Q: The target is a transcriptional regulator from Ligilactobacillus agilis, possibly just one domain of it: MDAKKTAKNVRDYFNKQYDKDCMLAGTTLKAVRLNGMPATRSYENHNEVAFINAAEAEQRLEWLRQALDLIEDNFKNDDTDYVKLIELAYVQKLRQVDLAQSWGVTRRKLYDLLLSACIILAGAMKQVSGNRINWIA

The starting binder is a nanobody, numbered sequentially rather than by an antibody scheme: QVQLVESGGGLVQAGGTLKLSCAASGSTSGIDIMAWYRQAPGKQRELVASIFRGVFTDYADSVKGRFTISKDNAENTLYLRMNSLKPEDTAVYYCKAERVTADSDVYYWGQGTQVTVSS

Co-folded model of the target and the binder:
């Protein structure tokens, strides 16, 4: 496994696609984890491309929800809360210097933790999506 | 420093079963990925199966459904259960351990164990 390239694939999703998926699905990852995926909306203009894009966005957010649940279930006894780290770093996009300070770790240690979190998330996404999402390089 | 020692290889008839072991020792904290690779004579070493943190598994297409990777975290031992063995599975099998770090890829190899599948 190329850990750095895998982590780049994970970051690229959150930087380039995640906000689009939330907008198309009309929800956020946090809301989906708390309340489930909202009901499918009817598109007034009958735009088939927009409907398909929304369905795909909903599916990716649902896989993300499942992946984060899987991580919590398998790493709940770990010293590192990987789900919280992913949310703070990649969903809320806190500056890494601020995150390292709040977690009481060096920036180098934070980078190692984020690298591990990305690898964990890539593995979980591959599993829950049945290989349809594969960020592992 | 991590040392990996494979065992459980041998000669088996086609359709048979083997279980490989890889005992890890030394500074094993922080190992994130363990894997089995194999190398047939005249071929490049290829990935067979990997496991991340004892949880998330991945398999080469050629072994999927026949081989099962697992890890015993208490004994720090990686396993490969090989069912329905074929002559094409004949190779030296290597254990690999990787530590995910910011600096560089840190990985360790075992010495290998021979698996020979006769027709």
């Amino acid at each position: 496994m190329d850990a750095k390239k895998t982590a780049k694939n994970v970051r690229d999703y959150f930087n380039k696609q995640y906000d689009k998926d939330c907008m198309l699905a009309g929800t956020t990852l946090k809301a989906v984890r708390l309340n489930g995926m909202p009901a499918t909306r009817s598109y007034e203009n009958h735009n088939e491309v927009a409907f398909i894009n929304a369905a795909e966005a909903e599916q990716r957010l649902e896989w993300l929800r499942q992946a984060l649940d899987l991580i919590e279930d398998n790493f709940k006894n770990d010293d590192t809360d990987y789900v919280k780290l992913i949310e703070l770093a990649y969903v809320q996009k806190l500056r890494q210097v601020d995150l390292a300070q709040s977690w009481g770790v060096t920036r180098r240690k934070l980078y190692d933790l984020l690298l591990s979190a990305c690898i964990i998330l890539a593995g979980a996404m591959k599993q829950v999506s049945g290989n349809r999402i594969n960020w592992i390089a | 420093q991590v040392q990996l020692v494979e065992s459980g290889g041998g000669l088996v008839q086609a359709g048979g079963t083997l279980k490989l072991s890889c005992a890890a020792s030394g500074s094993t904290s922080g190992i994130d990925i363990m894997a089995w690779y194999r190398q047939a004579p005249g071929k490049q070493r290829e990935l067979v199966a990997s496991i991340f943190r004892g949880v998330f598994t991945d398999y080469a297409d050629s072994v999927k459904g026949r081989f099962t990777i697992s890890k015993d975290n208490a004994e720090n031992t990686l396993y490969l259960r090989m069912n329905s063995l074929k002559p094409e599975d004949t190779a030296v099998y290597y254990c690999k351990a990787e530590r995910v770090t910011a600096d560089s890829d840190v990985y360790y190899w075992g010495q290998g164990t021979q698996v020979t599948v006769s027709s």

How does it sit?

A: All structures and binding effects here are computed, not measured. In the binder's CDR2, Phe52, Val55 and Phe56 cover a largely nonpolar patch that includes the target's Leu70, Phe75, Ile119 and Ile120, while Arg53 and Asp58 pair with target Asp78 and Lys126. CDR1 meets the target's Met1 through Ile33, and CDR3 lies along the helical stretch from Arg108 to Leu115.

Q: One mutant changes phenylalanine 52 to tryptophan and glutamate 98 to leucine. Phe52 rests on the target's Ile119, and Glu98, in CDR3, grazes its Met1. What happens?

A: It ranks worse than the start, and no reliable bound arrangement emerges. Tryptophan may be too bulky, or the glutamate may be needed; the two effects cannot be separated.

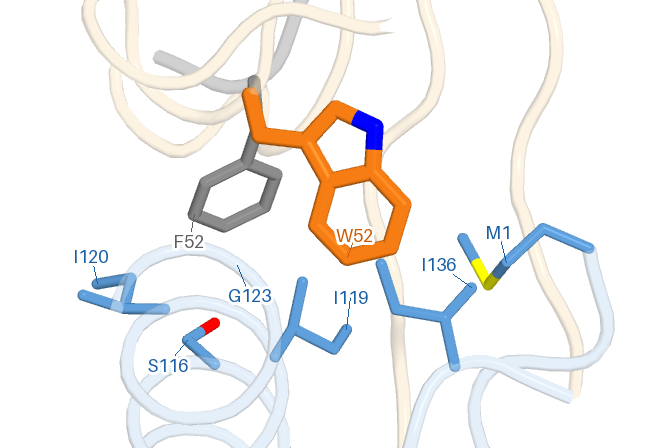
Phenylalanine 52 to tryptophan near target Met1, Ile119 and Ile120, with the old side chain gray, the new one orange and target residues blue. Only one of the repeated predictions is pictured each time, with dashes for its possible hydrogen bonds; the text counts only contacts that most of the models share.

Q: What about aspartate 103 to glutamate? This CDR3 residue forms a salt bridge with the target's Arg108.

A: Computed binding is about the same, so the start remains the current lead. Glu103 only brushes target Lys4 and Arg108, suggesting that the salt bridge contributes little.

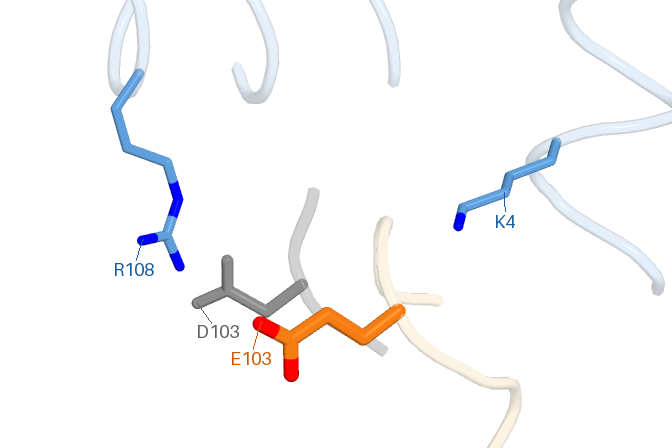
Aspartate 103 to glutamate, with target Lys4 and Arg108.

Q: And phenylalanine 52 to proline, replacing the ring against target Ile119?

A: Predicted affinity is far lower, and the binder's placement becomes uncertain. Proline restricts the backbone and lacks an amide hydrogen, so it may distort CDR2.

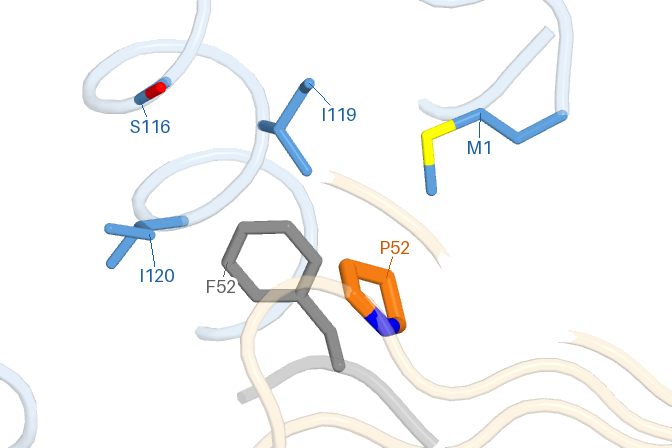
Phenylalanine 52 to proline, near target Met1, Ile119 and Ile120.

Q: Suppose we change aspartate 58 to phenylalanine and alanine 102 to valine. Asp58 pairs with target Lys126; Ala102 touches target Tyr111 and hydrogen-bonds through its backbone to Asp112.

A: That mutant ranks worse, with no dependable model of the complex. Losing the charge pair or crowding CDR3 could each be responsible.

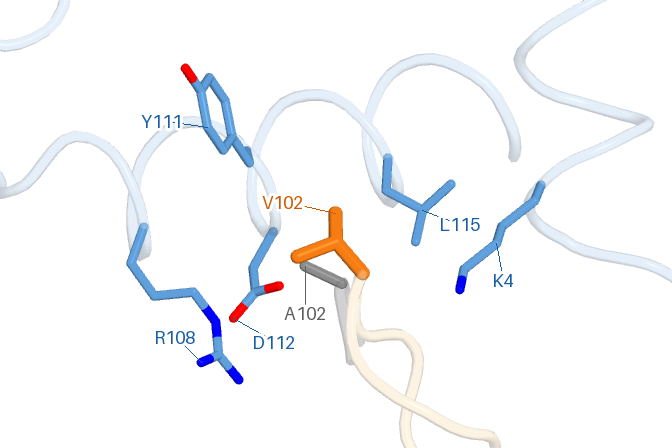
Alanine 102 to valine, near target Arg108, Tyr111 and Asp112.

Q: How does phenylalanine 56 to leucine fare? The ring nestles among the target's Leu70, Phe75, Ile120, Gly123 and Ala124.

A: Computed binding goes down, and the binder finds no convincing position. Leucine is also hydrophobic, but probably cannot fill this hollow as a broad, flat ring does.

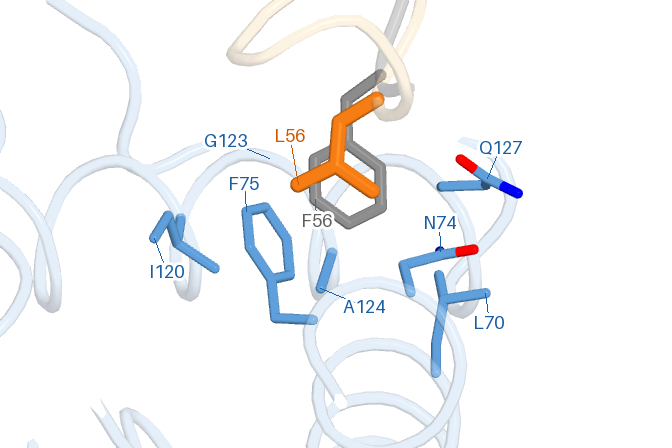
Phenylalanine 56 to leucine, among target Leu70, Phe75, Ile120 and Ala124.

Q: What about arginine 53 to phenylalanine? Arg53 leans on the target's Phe75, forms a salt bridge with Asp78 and hydrogen-bonds to Tyr82.

A: This ranks far better and becomes the current lead. Phe53 lies against target Phe75, Ser116, Ile119 and Ile120, and the binder's Thr101 gains a hydrogen bond to target Arg108. A long, charged side chain may have suited this nonpolar neighborhood poorly despite its polar partners, so the gain could owe as much to removing arginine as to adding a ring.

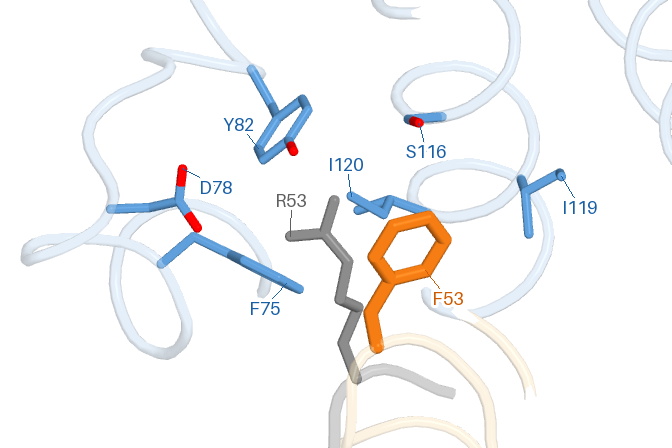
Arginine 53 to phenylalanine, with target Phe75, Asp78, Tyr82 and Ile120.

Q: With Phe53 in place, what does phenylalanine 56 to valine do in the hollow around target Leu70 and Ile120?

A: Predicted affinity is much lower, and no trustworthy pose results. Valine is smaller even than leucine and presumably leaves more of the hollow empty.

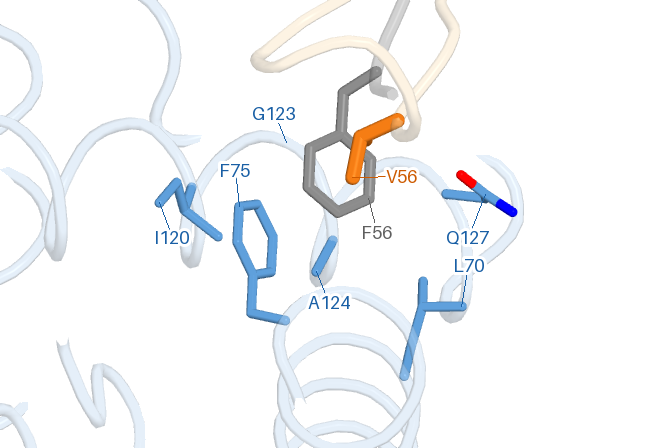
Phenylalanine 56 to valine, among target Leu70, Phe75 and Ile120.

Q: And glutamate 98 to valine, where Glu98 makes only glancing contact with the target's Met1?

A: Computed binding goes down sharply, leaving the complex poorly defined. So faint a contact does not explain that. Glu98 may support the shape of CDR3 or favor the target's positively charged amino terminus, either of which would also fit the earlier mutant containing Leu98.

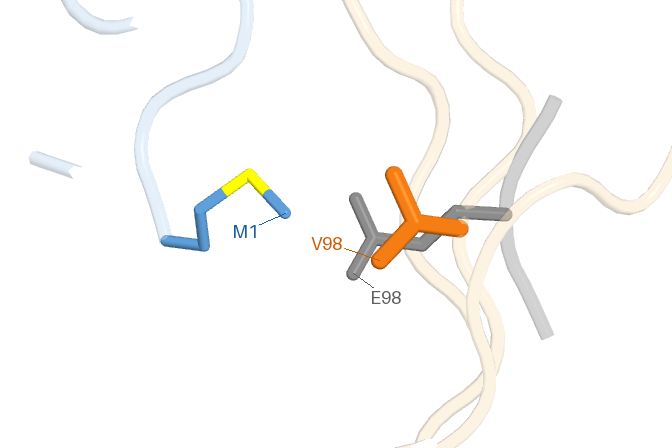
Glutamate 98 to valine, beside target Met1.

Q: How about phenylalanine 52 to isoleucine? In the current lead, Phe52 touches the target's Met1, Ile119, Gly123 and Ile136.

A: The mutant ranks better and takes over as the current lead. Ile52 keeps Met1 and Ile119. Elsewhere, the binder's Asp58 settles against target Lys126, and Glu98 hydrogen-bonds to the backbone of Met1. A compact hydrophobic residue may let its neighbors seat better, without tryptophan's bulk or proline's backbone constraint.

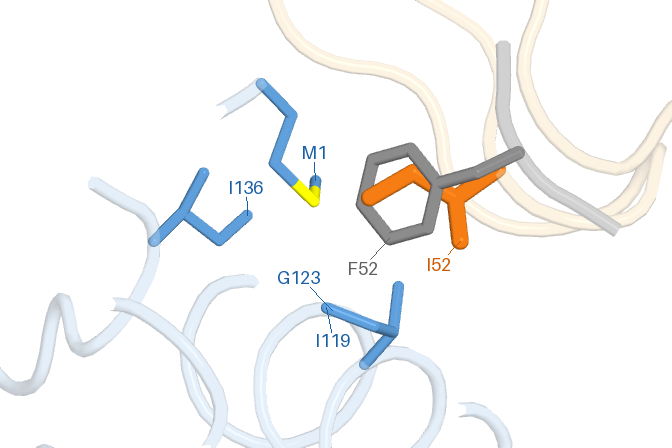
Phenylalanine 52 to isoleucine, with target Met1, Ile119, Gly123 and Ile136.

Q: What of phenylalanine 53 to glycine, removing the ring that lies on target Phe75, Ser116, Ile119 and Ile120?

A: Predicted affinity is higher, and the current lead now carries Ile52 and Gly53. The glycine hardly reaches Phe75, but the binder's Asp32 gains a hydrogen bond to target Ser116, and Ile52 reaches Ile120. Phe56 trades Ile120 for Gln127, while Asp58 loses its packing against Lys126. The ring was evidently dispensable; extra room or backbone freedom may help CDR2 settle.

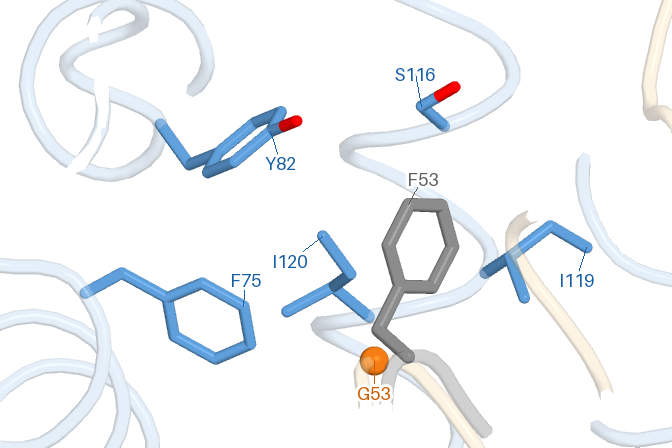
Phenylalanine 53 to glycine, near target Phe75, Ser116, Ile119 and Ile120.

Q: What does phenylalanine 56 to leucine do in this setting? The ring now contacts the target's Leu70, Ile71, Gly123, Ala124 and Gln127.

A: It ranks far worse, again without a credible bound position. Even with its neighbors changed, this spot seems to need the ring's size and shape.

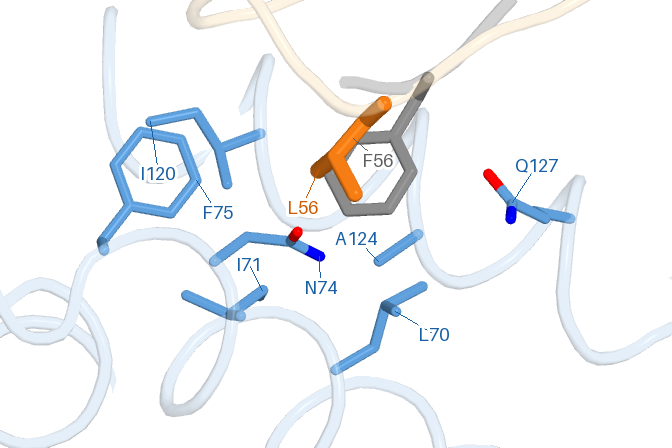
Phenylalanine 56 to leucine, among target Leu70, Ile71, Ala124 and Gln127.

Q: And valine 55 to asparagine? Val55 sits against the target's Asn74 and Phe75.

A: Computed binding goes down steeply. Asn55 keeps Asn74 but loses Phe75, and the binder's Phe56 lets go of Gln127. A polar amide is probably a poor partner for the Phe75 ring.

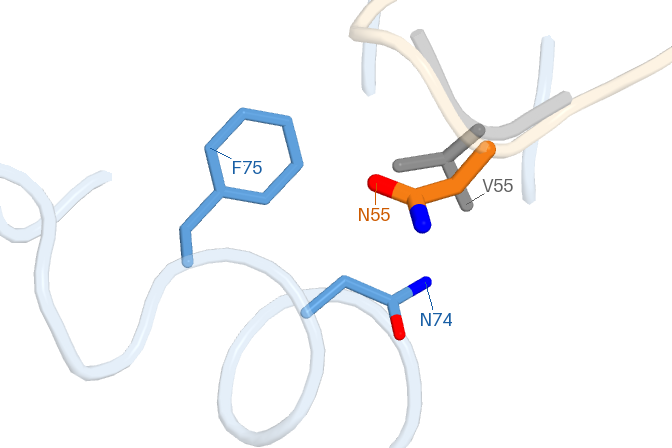
Valine 55 to asparagine, with target Asn74 and Phe75.

Q: What about tyrosine 107 to aspartate, at a CDR3 position that just skims target Met1?

A: Predicted affinity is essentially unchanged, and the current lead keeps its tyrosine. Asp107 has no lasting contact with the target, as suits a peripheral position.

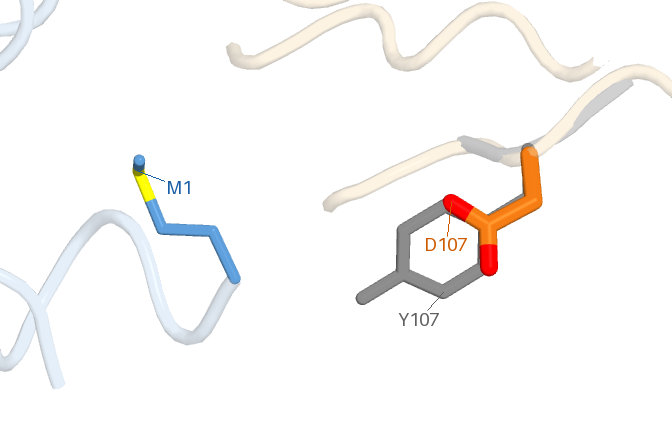
Tyrosine 107 to aspartate, near target Met1.

Q: How does isoleucine 33 to glutamate fare? Ile33 lies against the target's Met1 and Ile119.

A: It ranks worse. Glu33 still touches Met1 and hydrogen-bonds to its backbone, but loses Ile119. The new bond probably does not repay the cost of putting a charge beside nonpolar side chains.

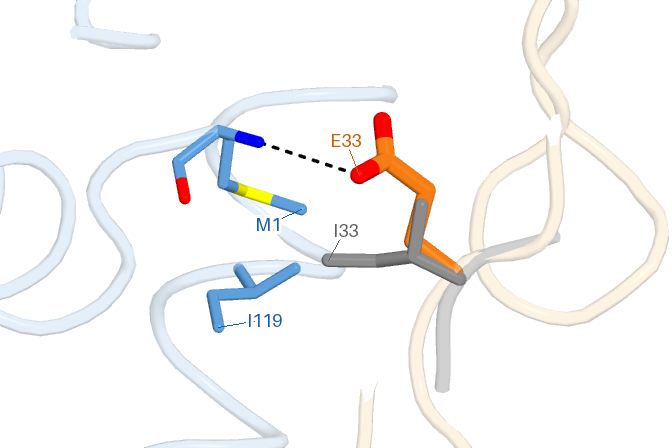
Isoleucine 33 to glutamate, with target Met1 and Ile119.

Q: Suppose we combine aspartate 32 to glycine with aspartate 103 to glycine. Asp32, in CDR1, hydrogen-bonds to target Ser116, and Asp103 rests against target Arg108 in a salt bridge.

A: Computed binding goes up, making this the current lead. Gly32 has no stable target contact, while the Gly103 backbone hydrogen-bonds to target Lys4. The binder's Phe56 regains Ile120, and Val100 picks up Ser116 while leaving Ala3. Less charge or more flexible loops may allow a closer fit, but neither change can be credited alone.

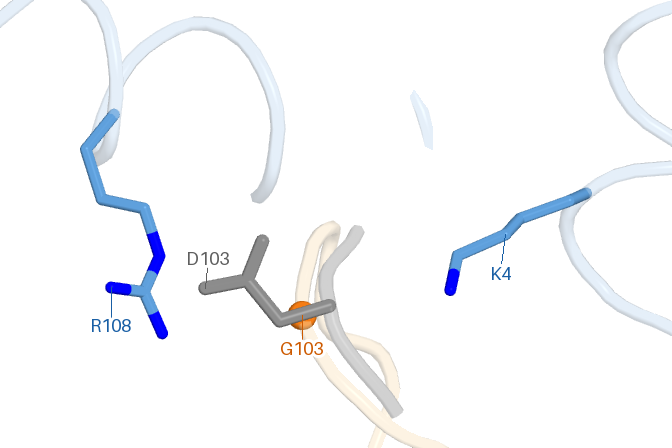
Aspartate 103 to glycine, with target Lys4 and Arg108.

Q: Which design is best overall?

A: That one, with Gly32, Ile52, Gly53 and Gly103. It ranks far better than the start, and its interface is modelled with confidence.

Its sequence is: QVQLVESGGGLVQAGGTLKLSCAASGSTSGIGIMAWYRQAPGKQRELVASIIGGVFTDYADSVKGRFTISKDNAENTLYLRMNSLKPEDTAVYYCKAERVTAGSDVYYWGQGTQVTVSS

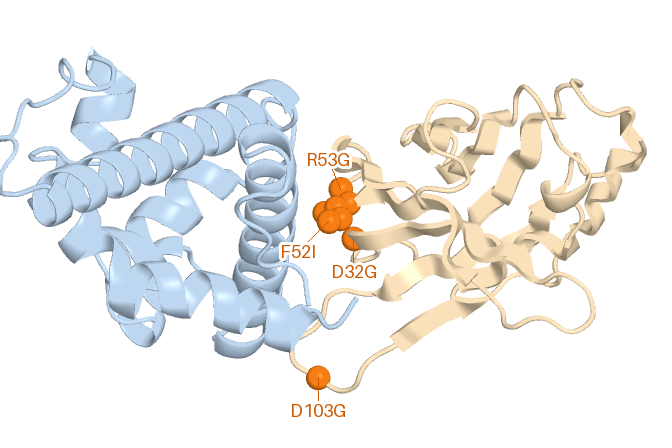
The whole final complex, with the target pale blue, the binder pale orange and side chains that differ from the start as orange spheres.

Q: What does this target want from a binder?

A: The predictions favor a hydrophobic center: phenylalanine at binder position 56, filling the hollow around target Leu70, Phe75 and Ile120; valine at 55 against Phe75; and isoleucines at 33 and 52 over Met1 and Ile119. Glycine is preferred at 53, and also at 32 and 103 as a pair.

At the edges, the favored design keeps Glu98 bonded to the target's Met1 backbone and Asp58 paired with Lys126, though Asp58 was never changed alone. In CDR3, Val100 covers target Leu115 and Ile119, while binder residues 101 to 103 supply hydrogen bonds to Asp112 and Lys4, mostly through the backbone.

The predictions argue against smaller aliphatic residues at 56, polar ones at 33 or 55, proline at 52 and valine at 98. Nor is every salt bridge worth keeping: designs without those from Arg53 and Asp103 rank better.